Designing an antibody Fv against an HPF/RaiA family protein

Our target is a ribosome-associated protein of the HPF/RaiA family, from Xanthomonadales. The site runs along a helix and takes in neighbouring strand and loop residues, offering a mix of nonpolar, polar and charged groups.

Here is the target sequence: MHVGIVGRGIALTQAINAYVQRKIAGALARHRNVLESVRMRLGDLNGPKGGRDKHCVLEVRARSLRPIVVREQHADLYAAIDRAAVRMDASLTRQRERRRSLRLRSIGVGRAD

And here is the starting Fv: VH: QVQLQESGAELVRPGASVKLSCKASGYTYTNYIDNWVKQRPGQGLEWIGNIITLNGNINYNQKFKDKATLTVDKSSNTAYIQLSSPTSEDSAVYYCTRLELFGDYWGQGTTLTVSA VL: DIQLTQSPALMSASPGEKVTMTCSASSSVYVLYWYQQKPRSSPKPWIYLGSNLESGVPARFSGSGSGTSYSLTISSMEAEDAATYYCQQAYGNSWTFGGGTKLELK

Computed backbone of the complex, before any changes:
Amino acid sequence: MHVGIVGRGIALTQAINAYVQRKIAGALARHRNVLESVRMRLGDLNGPKGGRDKHCVLEVRARSLRPIVVREQHADLYAAIDRAAVRMDASLTRQRERRRSLRLRSIGVGRAD
Amino acid sequence: QVQLQESGAELVRPGASVKLSCKASGYTYTNYIDNWVKQRPGQGLEWIGNIITLNGNINYNQKFKDKATLTVDKSSNTAYIQLSSPTSEDSAVYYCTRLELFGDYWGQGTTLTVSA
Amino acid sequence: DIQLTQSPALMSASPGEKVTMTCSASSSVYVLYWYQQKPRSSPKPWIYLGSNLESGVPARFSGSGSGTSYSLTISSMEAEDAATYYCQQAYGNSWTFGGGTKLELK
């Protein structure tokens, strides 16, 4: 499994690296057996007025699924990462269930009695 | 599963440079962070420094900047710490650690004794 | 320069007692870990990112807190829980360890 982190306008410190890796591991633990790659892009959208200028783009590739991309923006970088991880877990769960249903239907095991 | 195997105990004279090693086995990840930690007898834990493999950066605790040199040999998957001009203050257990996706791993520690 | 203060430095508990120890940071932190260390052994990762148990850690352990205040709780003390517990934070490229809380079996 490949893990990549890229920063634009943000230094990728040990603290940020550690947070991203541990947060992703915890949030995506139940998908571990199908994960093929995890890529995260972190950025700071500099603006003189401030606001929600930190962003996180999380891309996950899993076996038998199209790539899933989640984008979050927040004033706090760690909050953007947290939200992206939660949404990725939910999206992976939803797409894995959809794929399982389609596969069961194609082999005639689509209904529980 | 990662295992970190540190080199054996060392007894050195003051001033004789020493190099401790930490060999990782059991995985092939390319993005990890190696840290080194010192613990003197009966004392707490002190962070020495790290190597962040994603960007190759090496960072030191200011206290150890002139004492320790950290390197990694990626071909042998081995991290090293070299201690210059050791004194009795450098007598301690030295731990290597590796942080990666799904794991925070620690070696068993290497005891360094600097003879008086 | 974030300092971590652990309290108490030394405590005792009988089997079955609830144990709580604290780790206070001089500034807000997001990356806080707990380690368990027994004599002549390396520190063992125990709790990561404040509240998440490492694999193999008994369910009687929990971590809580955020910002500048974190705690480790054992709901019911067992003899094997006697150890020294360290908190550790990461900020920027640096680590800082707390001074430790030594937990003894009464």
């Amino acid at each position: 499994m490949h893990v990549g982190i890229v920063g634009r306008g943000i230094a990728l410190t040990q603290a940020i690296n550690a947070y991203v890796q541990r947060k992703i591991a915890g949030a995506l633990a139940r998908h571990r057996n199908v994960l093929e790659s995890v890529r995260m892009r972190l950025g700071d959208l500099n603006g003189p007025k401030g606001g929600r200028d930190k962003h996180c783009v999380l891309e996950v590739r899993a076996r038998s699924l199209r790539p899933i991309v989640v984008r979050e923006q927040h004033a706090d970088l760690y909050a953007a990462i947290d939200r992206a991880a939660v949404r990725m877990d939910a999206s992976l769960t939803r797409q894995r269930e959809r794929r399982r249903s389609l596969r069961l239907r194609s082999i005639g095991v689509g209904r529980a009695d | 599963q990662v295992q970190l195997q540190e080199s054996g105990a060392e007894l050195v004279r003051p001033g004789a440079s020493v190099k401790l090693s930490c060999k990782a086995s059991g995985y092939t990840y390319t993005n990890y962070i190696d840290n080194w930690v010192k613990q003197r007898p009966g004392q707490g834990l002190e962070w020495i420094g790290n190597i962040i493999t994603l960007n190759g950066n090496i960072n030191y605790n200011q206290k150890f900047k002139d004492k320790a040199t950290l390197t990694v040999d990626k071909s042998s998957n081995t991290a090293y710490i070299q201690l210059s001009s050791p004194t009795s203050e450098d007598s301690a257990v030295y731990y290597c650690t590796r942080l990666e996706l799904f794991g925070d791993y620690w070696g068993q520690g290497t005891t360094l004794t600097v003879s008086a | 320069d974030i300092q971590l203060t652990q309290s108490p430095a030394l405590m005792s508990a009988s089997p079955g007692e609830k144990v709580t120890m604290t780790c206070s940071a001089s500034s807000s932190v997001y990356v806080l870990y707990w380690y368990q260390q027994k004599p002549r052994s390396s520190p063992k990762p125990w709790i990561y990112l404040g509240s998440n148990l490492e694999s193999g850690v008994p369910a009687r352990f929990s971590g809580s807190g955020s910002g500048t205040s974190y705690s480790l709780t054992i709901s019911s003390m067992e003899a094997e829980d006697a150890a020294t517990y360290y908190c550790q934070q990461a900020y920027g490229n640096s680590w800082t360890f707390g001074g430790g809380t030594k937990l003894e079996l009464k």

Binder residues carry H: for the heavy chain or L: for the light chain, and target residues have no prefix. Numbering is sequential along each chain, with no antibody scheme applied. Every structure and outcome here is a computed prediction, untested by experiment. Each trial makes a mutation in the best design so far and is compared with that design.

Trial 1. We begin in CDR-H1 with H:I33->M, where the isoleucine rests against the target's Q14 and N17. Predicted affinity rises, and we carry the mutation forward. Methionine touches Q14 and A18, while hydrogen bonds appear from H:T30 to the target's H2 and from the L:S94 backbone to Q14; L:V31 loses contact with A15. A flexible, unbranched side chain may let the Fv settle more comfortably against the helix.

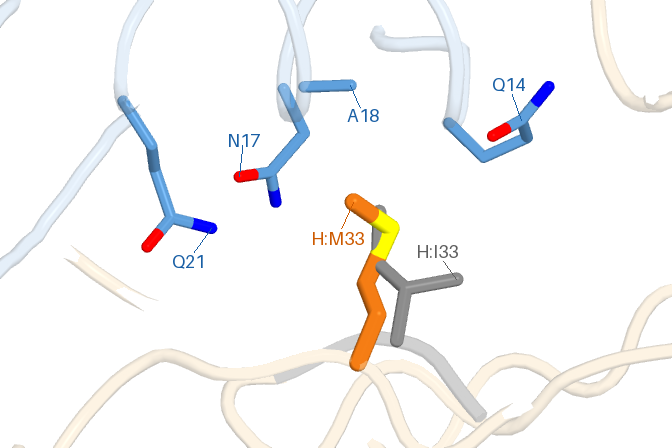
H:I33->M beside Q14, N17, A18 and Q21, with the old side chain gray, the new one orange and target residues blue. In every panel, a dashed line is a polar contact in that particular model; the text follows the consensus of the predictions, so the two can differ.

Trial 2. L:Y48->F removes the hydroxyl from a framework tyrosine that lies against R22. The modelled interaction gets weaker, so tyrosine stays. Phenylalanine still meets R22 and also reaches G26, so the contacts don't explain the decline.

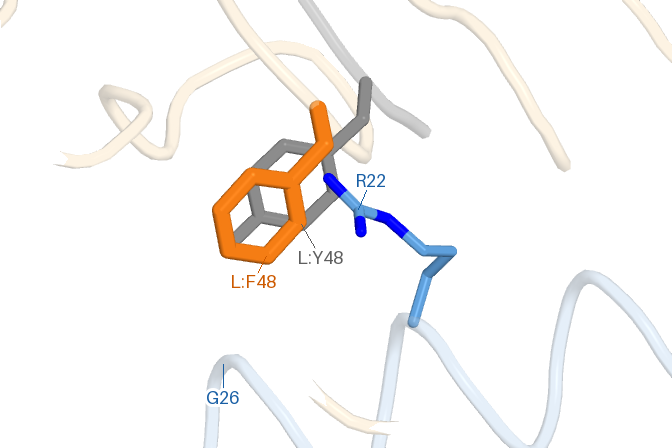
L:Y48->F, shown with the target's R22 and G26.

Trial 3. In CDR-L2 we have L:L49->E, replacing a leucine that touches Y19, R22 and K23. Predicted affinity falls sharply, and we keep leucine. The variant cannot be placed reliably on the target. A negative charge might seem to suit arginine and lysine, but both have long hydrocarbon stems, and leucine probably covers those along with the ring of Y19.

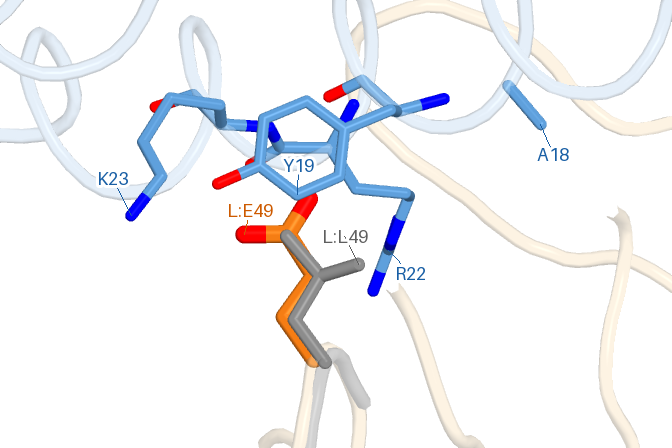
L:L49->E, overlaid on the earlier pose, near Y19, R22 and K23.

Trial 4. Now consider L:Y30->S in CDR-L1. This tyrosine hydrogen-bonds to D76 and leans against Y78. The modelled interface deteriorates badly, and the mutation is dropped. No dependable binding arrangement emerges. Serine has a hydroxyl too, but it is far shorter, and the likely cost is the missing ring against Y78.

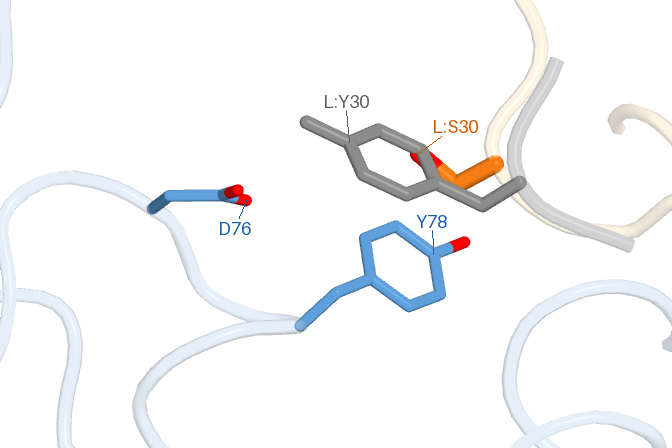
L:Y30->S, shown with the target's D76 and Y78.

Trial 5. H:F102->M takes us to CDR-H3, where phenylalanine lies across M1, A25, L28, A29, R32 and L35. The modelled interaction gets much weaker, so phenylalanine remains. The variant's position on the target is too uncertain to read contacts from. Methionine is also hydrophobic, which suggests that this patch needs a broad, rigid surface as well.

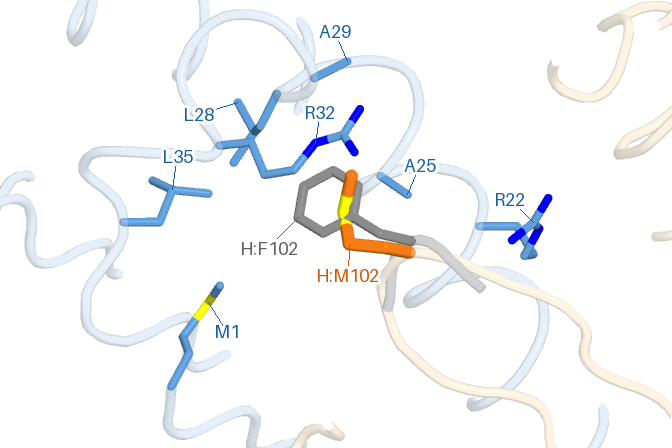
H:F102->M, overlaid on the earlier pose, among M1, A25, L28, A29, R32 and L35.

Trial 6. Next door is H:L101->F. The leucine contacts V3, Q21, I24 and A25, and its backbone hydrogen-bonds to Q21. The modelled interface improves, making this the best design so far. Phenylalanine keeps those neighbours and adds M1, V38 and M40, although the backbone bond is not seen in this model. Contacts of H:N31 with V3 and L:Y33 with R22 also drop away. The ring probably fills the nonpolar pocket between helix and strands more completely.

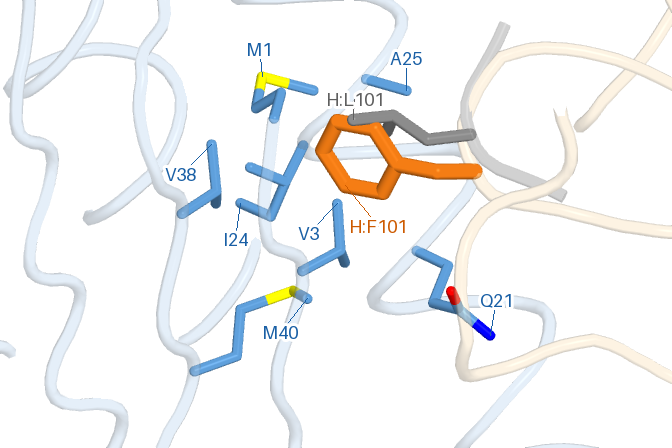
H:L101->F among M1, V3, Q21, I24, A25, V38 and M40.

Trial 7. With L:L49->S we return to the CDR-L2 leucine beside Y19, R22 and K23, now trying a small, neutral side chain. There is a large fall in predicted affinity, and leucine is retained. As with glutamate, no trustworthy complex is predicted. Since serine has no charge, the simplest inference is that both replacements give up needed hydrophobic contact.

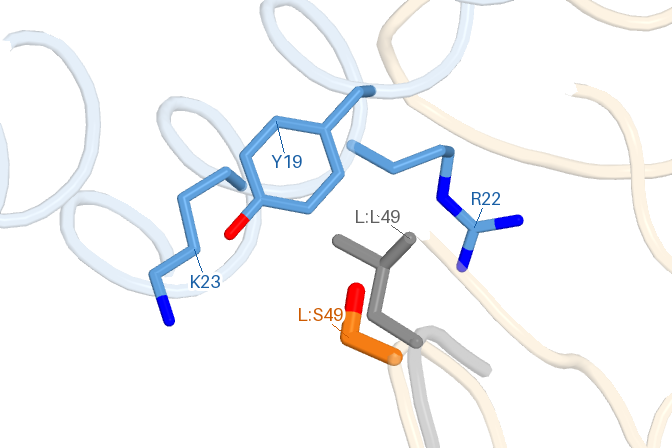
L:L49->S, overlaid on the earlier pose, beside Y19, R22 and K23.

Trial 8. L:Y91->W enlarges a CDR-L3 residue that only grazes A15. The modelled interface deteriorates markedly, so we stay with tyrosine. Tryptophan reaches Y78, and contacts form between H:L54 and I5 and between L:W95 and Q14. However, L:G92 loses its backbone hydrogen bond with Q14, L:A90 leaves A15, and H:F101 leaves M40. The larger ring may disturb the loop's close fit at the start of the helix.

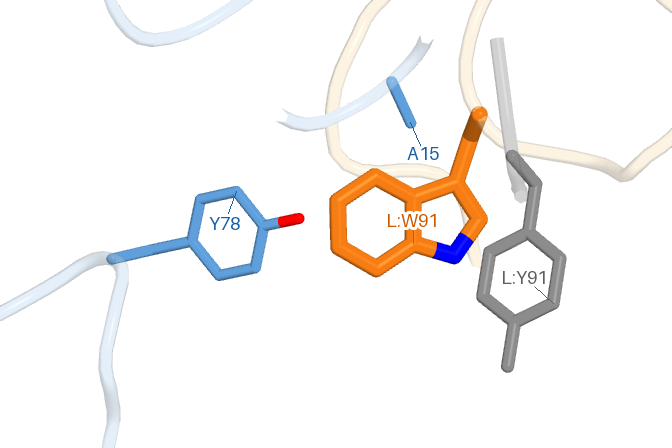
L:Y91->W, shown with the target's A15 and Y78.

Trial 9. Back in CDR-H3, we try H:F102->W. In the best design so far, this phenylalanine touches M1, A25 and R32. The modelled interaction gets stronger, and tryptophan is carried forward. It holds the same partners and extends to A29 and L35. Its wider aromatic face plausibly covers more of this largely nonpolar patch.

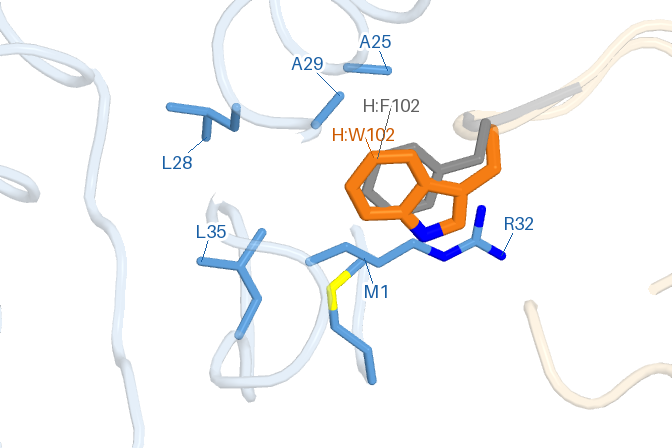
H:F102->W among M1, A25, L28, A29, R32 and L35.

Trial 10. L:Y48->F comes up again, now with H:F101 and H:W102 in place. The framework tyrosine still lies against R22. Predicted affinity is essentially unchanged, and the mutation is not adopted. Phenylalanine again contacts R22 and G26, while H:N31 loses a hydrogen bond to the V3 backbone. Whatever the hydroxyl contributes seems to depend on the surrounding design, but removing it helps in neither trial.

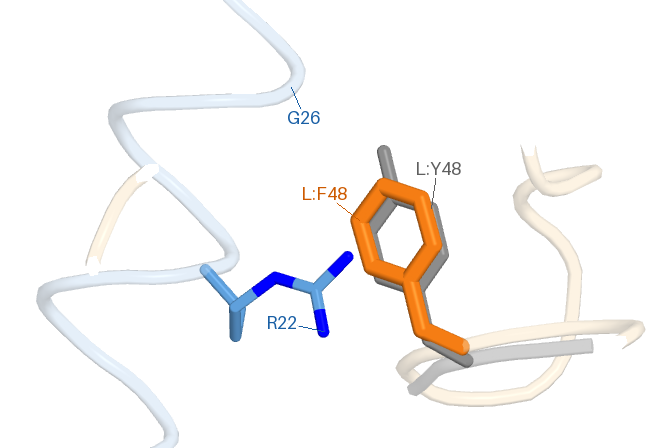
L:Y48->F beside R22 and G26 of the target.

Trial 11. H:F101->L restores the starting residue at this CDR-H3 position. The phenylalanine touches M1, V3, Q21, I24, A25, V38 and M40, and here it shows the backbone bond to Q21. Predicted affinity falls, so phenylalanine stays. Leucine no longer reaches V38 or M40, although it gains a backbone bond to R22, and gains elsewhere include a hydrogen bond from H:N31 to N17. Filling the pocket appears to matter more than those additions.

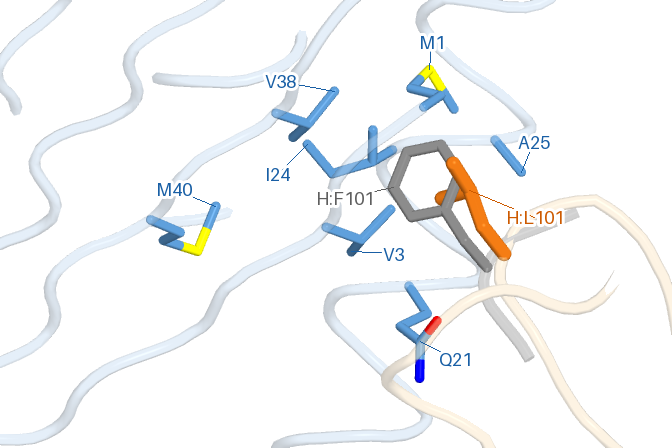
H:F101->L among M1, V3, Q21, I24, A25, V38 and M40.

Trial 12. H:F101->W puts a larger ring in the same place, where phenylalanine spans from Q21 and I24 on the helix to V38 and M40 on a strand. The modelled interaction gets far weaker, and we again keep phenylalanine. Tryptophan retains most neighbours but loses M40 and the backbone bond to Q21. Other contacts rearrange, with some gained but the hydrogen bond from H:N50 to Q14 lost. The ring is probably too bulky to seat without shifting the interface.

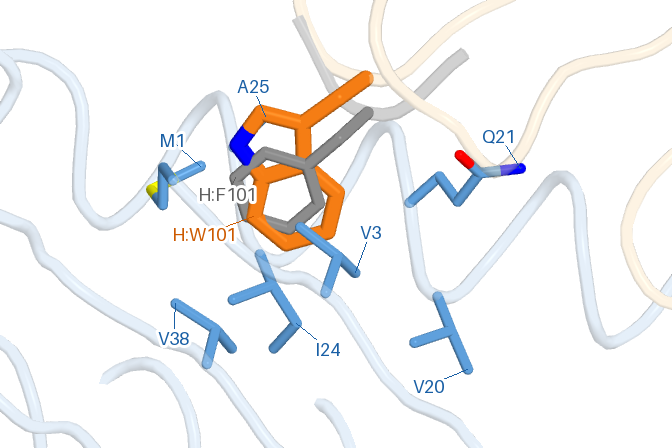
H:F101->W among M1, V3, V20, Q21, I24, A25 and V38.

Trial 13. Now take H:W102->H, at the CDR-H3 tryptophan covering M1, A25, A29, R32 and L35. Predicted affinity falls steeply, and tryptophan keeps its place. The prediction gives no reliable placement for this variant. Histidine is aromatic but smaller and more polar, so, taken with methionine, it suggests that this patch needs a ring that is both large and hydrophobic.

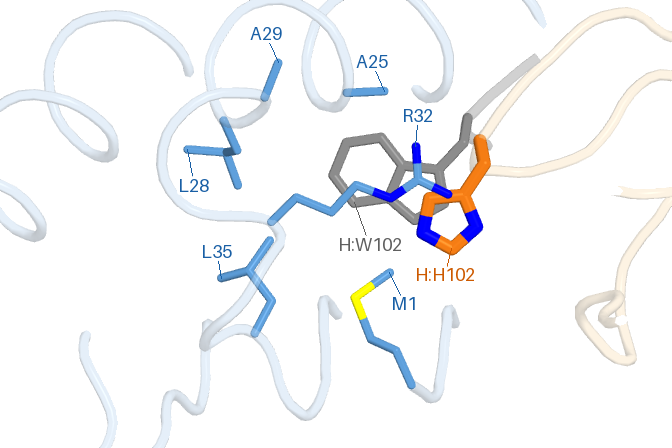
H:W102->H, overlaid on the earlier pose, near M1, A25, A29, R32 and L35.

Trial 14. L:Y30->F takes the hydroxyl off the CDR-L1 tyrosine, which now touches Y19 and Y78 and hydrogen-bonds to D76. The modelled interaction holds about steady, and tyrosine is retained. Phenylalanine keeps both aromatic neighbours and gives up the bond to D76. Set beside the serine result, this points to the ring as the important part.

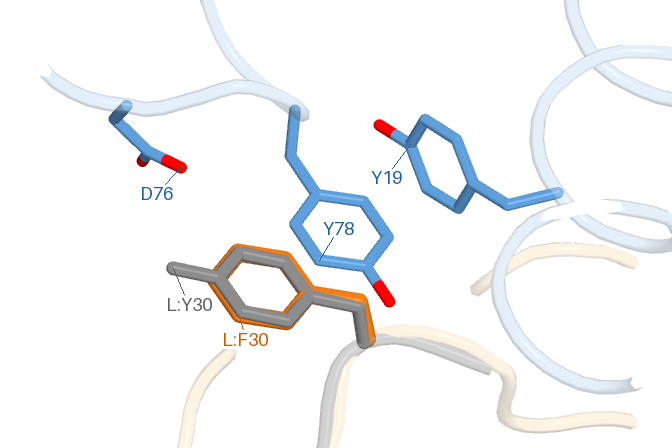
L:Y30->F, shown with Y19, D76 and Y78.

Trial 15. H:Y29->I changes a CDR-H1 tyrosine that contacts M1. Predicted affinity stays about level, so the design is left as it is. Isoleucine touches V3 instead, while H:L99 picks up A18 and L:N93 picks up T13. This position seems to tolerate trading one nonpolar contact for another.

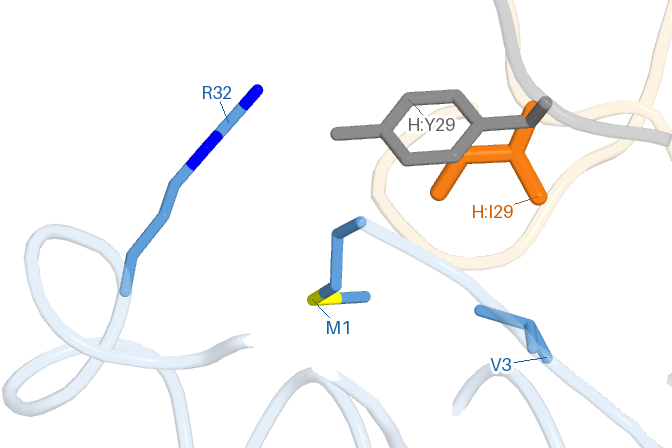
H:Y29->I, shown with M1, V3 and R32.

The best design overall is therefore the one from trial 9, carrying H:I33->M, H:L101->F and H:F102->W. Its predicted affinity is far above that of the starting Fv, and its interface is modelled with confidence.

Here is its sequence: VH: QVQLQESGAELVRPGASVKLSCKASGYTYTNYMDNWVKQRPGQGLEWIGNIITLNGNINYNQKFKDKATLTVDKSSNTAYIQLSSPTSEDSAVYYCTRLEFWGDYWGQGTTLTVSA VL: DIQLTQSPALMSASPGEKVTMTCSASSSVYVLYWYQQKPRSSPKPWIYLGSNLESGVPARFSGSGSGTSYSLTISSMEAEDAATYYCQQAYGNSWTFGGGTKLELK

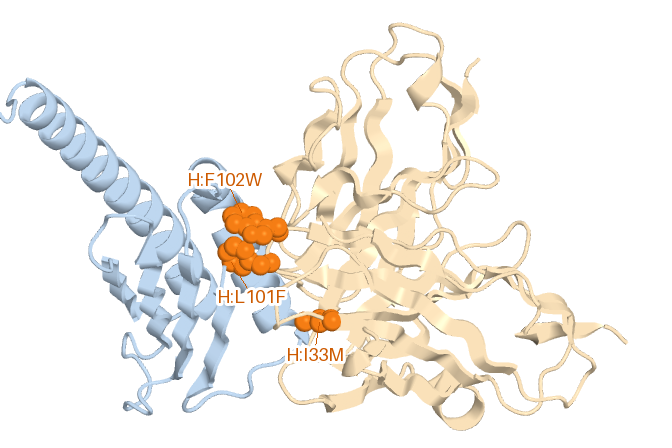
The whole final complex, with the target pale blue, the binder pale orange and side chains that differ from the start as orange spheres.

So what does this target want from a binder? The predictions favor hydrophobic rings in CDR-H3, each sized to its site. At H:101, phenylalanine suits the pocket reaching to V38 and M40, where leucine seems too small and tryptophan too large. At H:102, tryptophan does best on the patch around A25, A29 and L35. In CDR-H1, methionine is favored over isoleucine at H:33, beside Q14.

On the light chain, the predictions favor leucine at L:49 against Y19, R22 and K23, and an aromatic ring at L:30, where the hydroxyl appears optional. The final model also has hydrogen bonds to Q14 from H:N50 and CDR-L3, and a salt bridge from L:E54 to R22, though no trial mutates the residues making them.

The predictions argue against methionine or histidine at H:102, small polar side chains at L:30 or L:49, an acid at L:49 despite its basic neighbours, and tryptophan at L:91. Added bulk appears to help only where the target has room for it.